User: A tyrosine sits on a strand of my target, shortly before a proline-containing loop. The protein is a dipeptidylpeptidase IV N-terminal domain-containing protein from unclassified Kiritimatiellaceae, possibly just one domain.

Target: MTKRNQYILPPLLNRRFLRQFGITCFMAFIAYRILTPPQNNQILNAPDGTHQARLKTFYYTQNIPSYKIYTRPTGTLLWKNQLYLPSYTNTPNPTASLQWTPDSQRLDLLINQSSIWHHITLPSDSH

Starting nanobody: EVQLVESGGGVVQPGGSLRLSCVASRITFEGSAMAWYRQTPGNQRDWLATIKGDDSKNYADSVKGRFTVSRDNAKNTVYLQMNSLRPEDTALYYCRDMWIPYWGQGTLVTVSS

In silico complex, binder last:
């Protein structure tokens, strides 16, 4: 004699509850995106593969970017902060990029195609 | 109340020195980064130096070796020591942090013989 499966779905699987949960999660995501400052995160490997660099661009107010530059030896977990430029220039939309020299010993920050800062990498613990 | 006040500008001959001060009337200061900028007429503001809450320092290549940034947390003051001044260092100098949404009046530095 087969037992009839009469299980009522748990309240968490109720279709009305799932729809409301989905709407709430979506609205929370939208609010998070509106309240979080925009960020751009660029990672650039040194040509010899020994180091990585990261350029973070973020905006707190008035579309004026702030920049953070990090480096780490390849294969390590932690980034070392090398530069912070808060509220750089009041010119909208400056072009920022990182550039490694071919010998991988120097990292340049370029703003509007001019190098304004550099970092010398030292021989690291990485292989 | 003014949040950031730059001072210490003046007229100096090439090769001279000046020390600029930036007094922040608030907070943000022991844990925050502060930065120095300068602007010449008709040009955008250029970044010069940053000092972070952990006292680590960064300099633009144009001033590295000549300018030194420092801070006194007890006075909420950041300093820019400018040595070996050149005529191209003539500008209006500003300080800033990320929490203050405006620029102050700045302090004028003129390097001229």

How does the nanobody meet that tyrosine?

Advisor: All structures and binding effects here come from computation, not measurement. With each chain numbered sequentially, it is target Tyr84. Binder Ala33 and Met98 rest against it, and Thr50 hydrogen-bonds to its backbone. Each trial changes the baseline, the best design so far.

User: With K52I+D97E, does the binder become less sticky?

Advisor: Yes, it is predicted to be less sticky. In CDR2, Lys52 hydrogen-bonds to target Asn81, which isoleucine's side chain cannot do. In CDR3, Asp97 only grazes target Ser87. The variant has no reliable pose, so the lost bond is only a suspected cause.

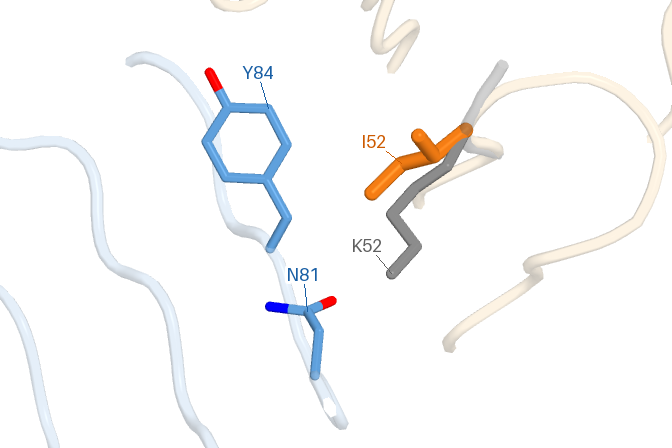
K52I overlaid on the baseline pose near target Asn81 and Tyr84, with the old side chain gray, the new orange and target residues blue. These views use one predicted model apiece and draw its polar contacts as dashes; only those that persist from model to model count as bonds in the text.

User: Categorise K52F+P101G: affinity-enhancing, affinity-reducing or affinity-neutral.

Advisor: Strongly affinity-reducing in the prediction. Phenylalanine also cannot supply the bond to target Asn81. Pro101 in CDR3 has no lasting contact, but glycine may loosen that loop. The new contacts are uncertain.

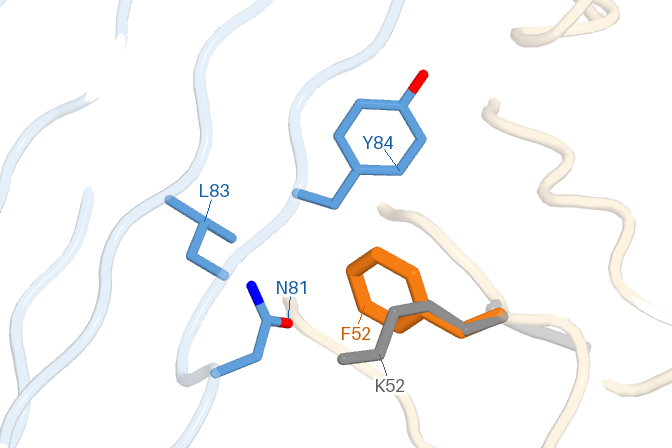
K52F overlaid on the baseline pose near target Asn81, Leu83 and Tyr84.

User: Could T50I+K52I cost the binder some grip?

Advisor: Yes, the predicted grip loosens greatly. No dependable pose emerges, but these CDR2 changes remove the groups that bond to target Asn81 and the Tyr84 backbone, possibly leaving both without partners.

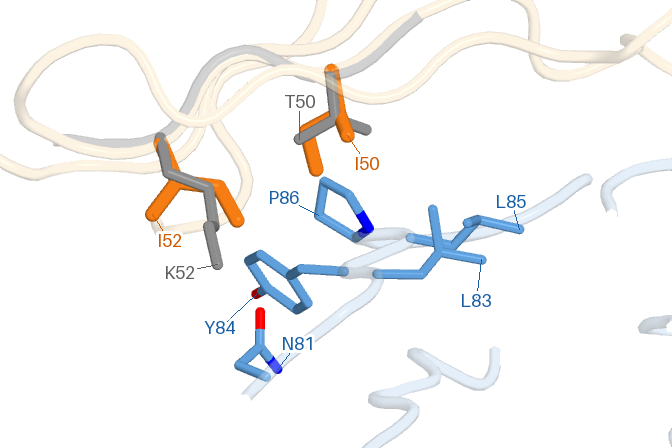
T50I+K52I overlaid on the baseline pose along target Asn81 and Leu83 through Pro86.

User: N58I+Y59K would impair recognition. True?

Advisor: True, predicted recognition suffers badly. In CDR2, Asn58 bonds to the target's Gln82 backbone and lies against Leu83, while Tyr59 brushes target Trp117. Isoleucine forfeits that bond and lysine adds charge, but the placement is too uncertain to blame either.

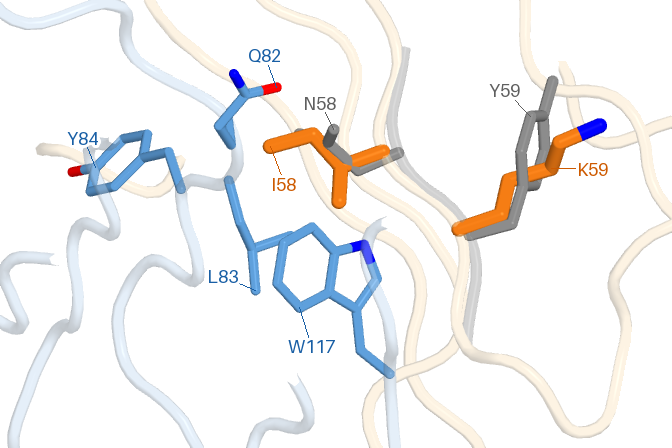
N58I+Y59K overlaid on the baseline pose near target Gln82, Leu83, Tyr84 and Trp117.

User: Does N58F+P101F make it less sticky?

Advisor: No, it is predicted to become stickier, and this is the new baseline. Phe58 trades the backbone bond for contact along target Gln82, Leu83 and Tyr84, while Phe101 reaches target Thr61. Binder Lys52 also settles against target Tyr84. Broad rings plausibly cover more surface, though the changes share the credit.

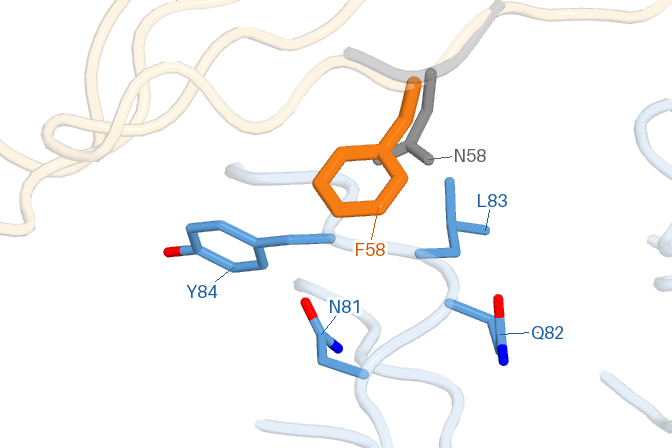
N58F beside target Asn81 through Tyr84.

User: How would you categorise A35F+R96S?

Advisor: As sharply affinity-reducing, by prediction. Ala35 in CDR1 sits against target Pro86, where a ring may not fit. Arg96 in CDR3 only skims target Ser87 and Thr89. No trustworthy pose confirms the crowding.

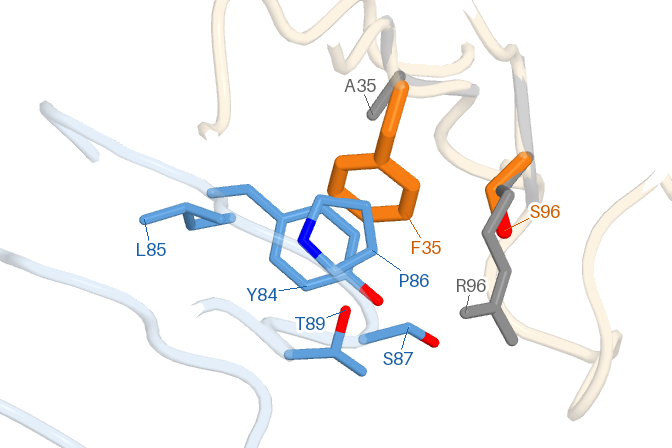
A35F+R96S overlaid on the baseline pose near target Tyr84 through Ser87, and Thr89.

User: Could T50N+R96S weaken the grip?

Advisor: Yes, the modelled grip is far weaker. Thr50 bonds to the target's Tyr84 backbone and nestles against Tyr84 and Pro86. Asparagine is polar too, but may have the wrong shape. The pose is unresolved, and losing Arg96 could also contribute.

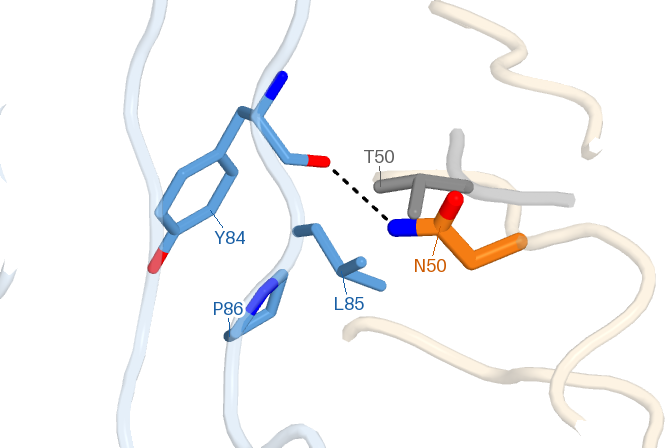
T50N beside target Tyr84, Leu85 and Pro86.

User: F58N+F101N would impair recognition. True?

Advisor: True, it is predicted to decline. Asn58 regains the bond to the target's Gln82 backbone but loses contact with Tyr84. Asn101 still touches target Thr61. This suggests that ring coverage is worth more than the bond, although two rings go at once.

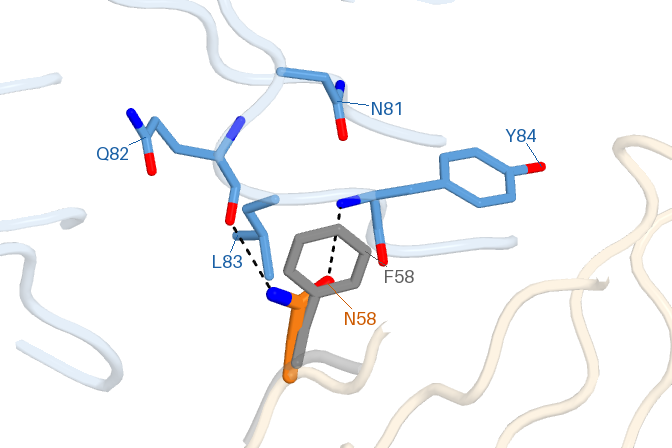
F58N beside target Asn81 through Tyr84.

User: Is the binder less sticky with F58N+M98W?

Advisor: Yes, less sticky in the model. In CDR3, Met98 leans on target Tyr60. Trp98 hydrogen-bonds to it and spreads across the target's own Phe58, Ser66, Lys68, Tyr84 and Pro86. Binder position 58 again lets go of target Tyr84, which may outweigh those additions; tryptophan's separate effect is unknown.

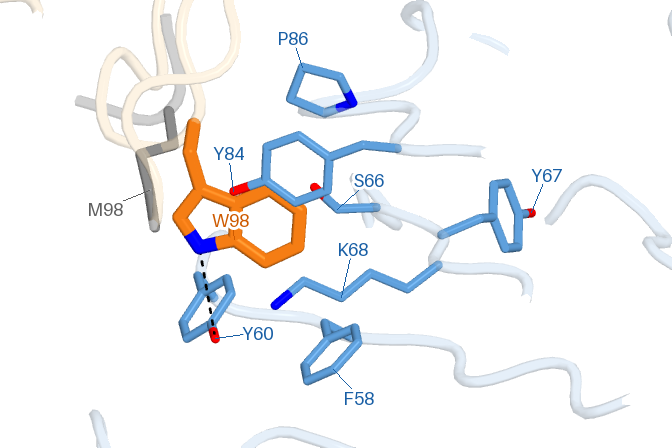
M98W among target Phe58, Tyr60, Ser66, Tyr67, Lys68, Tyr84 and Pro86.

User: Which category fits T50L+Y59V?

Advisor: Strongly affinity-reducing, as computed. Leucine lacks the hydroxyl that bonds to the target's Tyr84 backbone, and valine removes a ring that only brushes target Trp117. The former seems likelier to matter, but there is no firm pose to check.

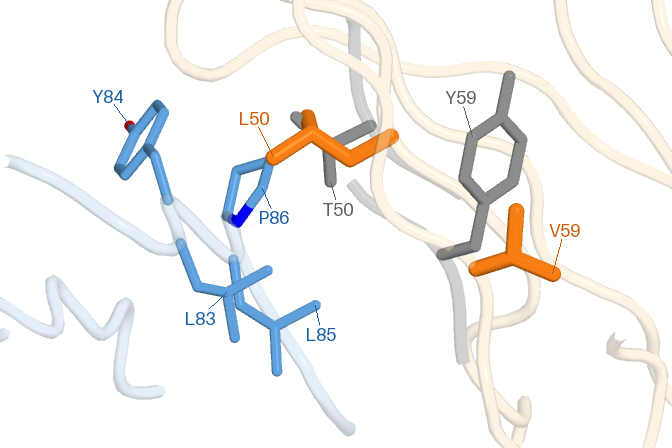
T50L+Y59V near target Leu83 through Pro86.

User: Could A33I+F58N cost some grip?

Advisor: Yes, the predicted grip loosens. Ile33 in CDR1 touches target Tyr84 just as alanine does, gaining no new partner. Asn58 recovers its backbone bond, but both it and Lys52 lose contact with that tyrosine. The recurring decline with F58N points toward the ring's value.

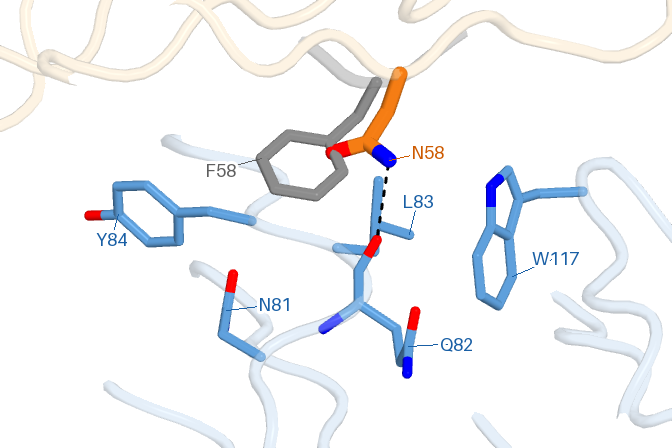
F58N beside target Asn81 through Tyr84, and Trp117.

User: Y59W+R96Q would impair recognition. True?

Advisor: True, modelled recognition is poorer. Trp59 only grazes target Trp117, as tyrosine does. Gln96 stays faintly in touch with target Ser87 and loses Thr89. These small shifts do not explain the decline.

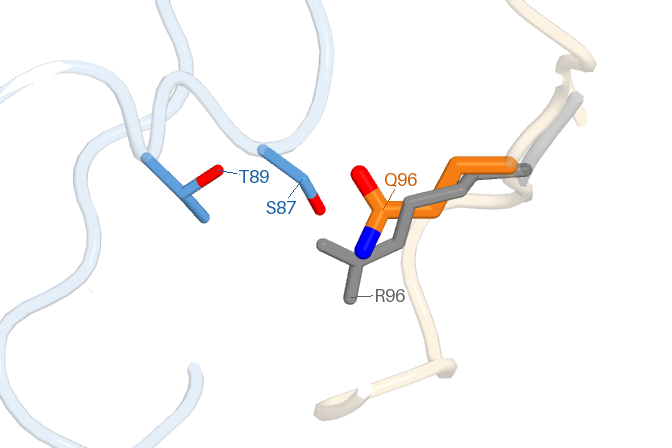
R96Q beside target Ser87 and Thr89.

User: Does A33T+F58V leave it less sticky?

Advisor: Yes, much less sticky by prediction. Threonine puts a polar branch where alanine meets target Tyr84, and valine is probably too short to replace the ring along that strand. The variant cannot be placed reliably.

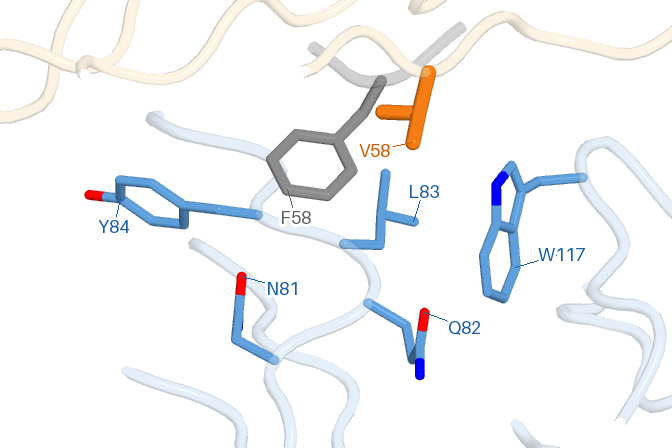
F58V near target Asn81 through Tyr84, and Trp117.

User: Categorise R96E+M98P.

Advisor: Strongly affinity-enhancing in the prediction, so it becomes the baseline. Glu96 hydrogen-bonds to target Ser87, which arginine only skims. Pro98 gives up methionine's contact with target Tyr60 and rests on Pro86. In the framework, Tyr37 loses its bond to the target's Pro86 backbone and lies against Ser87, while Arg45's backbone bonds to target Thr89. A good hydrogen-bond acceptor and a stiffer CDR3 may seat this target loop better, but neither change is tested alone.

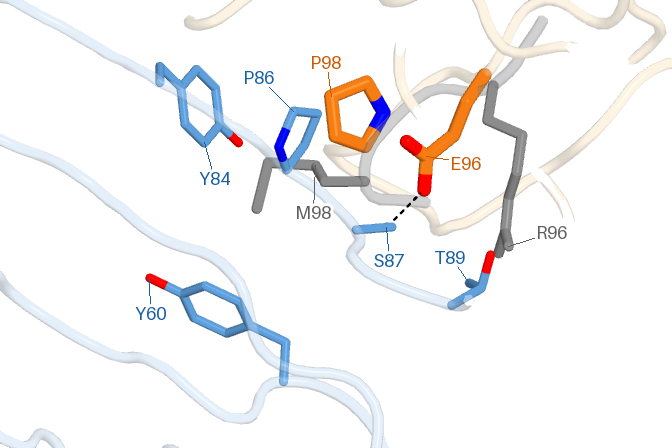
R96E+M98P near target Tyr60, Tyr84, Pro86, Ser87 and Thr89.

User: Could A35L+F101H loosen the grip?

Advisor: Yes, the expected grip drops steeply. Leucine may crowd target Pro86, as suspected for phenylalanine at position 35. Histidine puts a more polar ring where Phe101 now meets target Tyr60 and Thr61. With no settled pose, both explanations remain tentative.

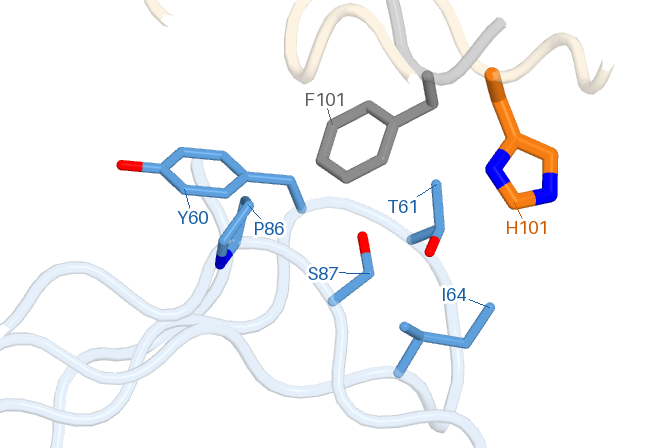
F101H overlaid on the baseline pose near target Tyr60, Thr61, Ile64, Pro86 and Ser87.

User: T50V+F58V would impair recognition. True?

Advisor: True, and severely, in the prediction. Val50 keeps threonine's shape but lacks the hydroxyl for the target's Tyr84 backbone. Val58 removes a ring that now spans target Asn81 through Tyr84. The pose is uncertain, and either loss could be responsible.

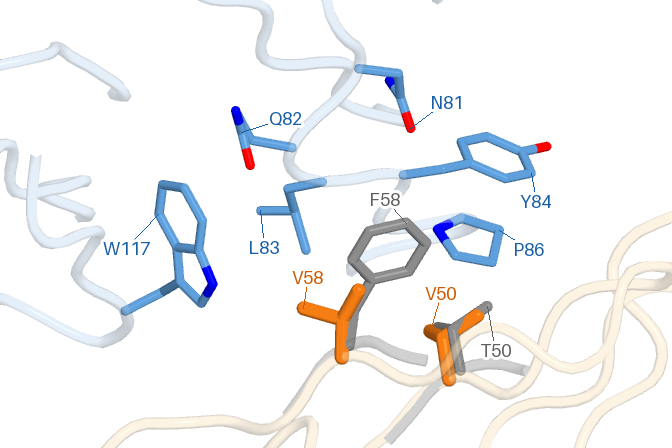
T50V+F58V near target Asn81 through Tyr84, Pro86 and Trp117.

User: Which design comes out best overall?

Advisor: The one carrying N58F+R96E+M98P+P101F. It is predicted to bind far better than the start, with a confidently modelled interface.

Final nanobody: EVQLVESGGGVVQPGGSLRLSCVASRITFEGSAMAWYRQTPGNQRDWLATIKGDDSKFYADSVKGRFTVSRDNAKNTVYLQMNSLRPEDTALYYCEDPWIFYWGQGTLVTVSS

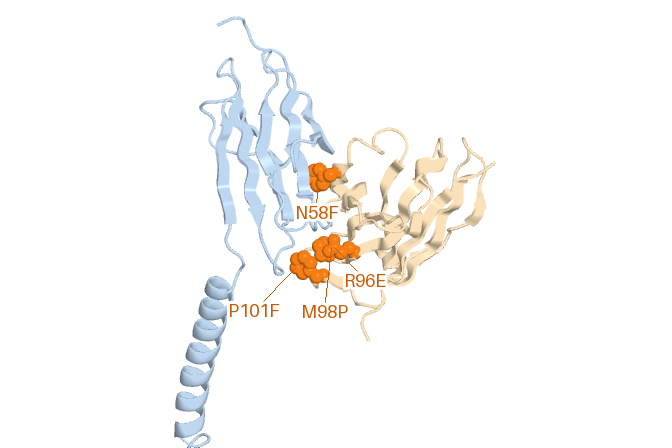
The whole final complex, with the target pale blue, the binder pale orange and side chains that differ from the start as orange spheres.

User: What does this target want from a binder?

Advisor: The predictions favor covering the target's Asn81 to Leu85 strand while keeping key polar partners: an aromatic ring at binder position 58, Thr50 for the Tyr84 backbone and Lys52 for Asn81. At the following loop, they favor small Ala35 and Pro98 against target Pro86, with Glu96 bonding to Ser87. Ala33 suffices beside target Tyr84, and Phe101 covers target Tyr60 and Thr61.

The framework contributes too, although no trial changes it. Binder Trp47 lies on target Leu83 and Leu85, Asp61 bonds to target Ile116 and His118, and Tyr37 and residues 44 to 46 hold the target loop from Ser87 to Asn90.

The predictions disfavor replacing binder Thr50, hydrophobic residues at 52, bulk at 35, and asparagine or branched aliphatic residues in place of Phe58. Every trial pairs two changes, so these preferences for single positions remain inferences.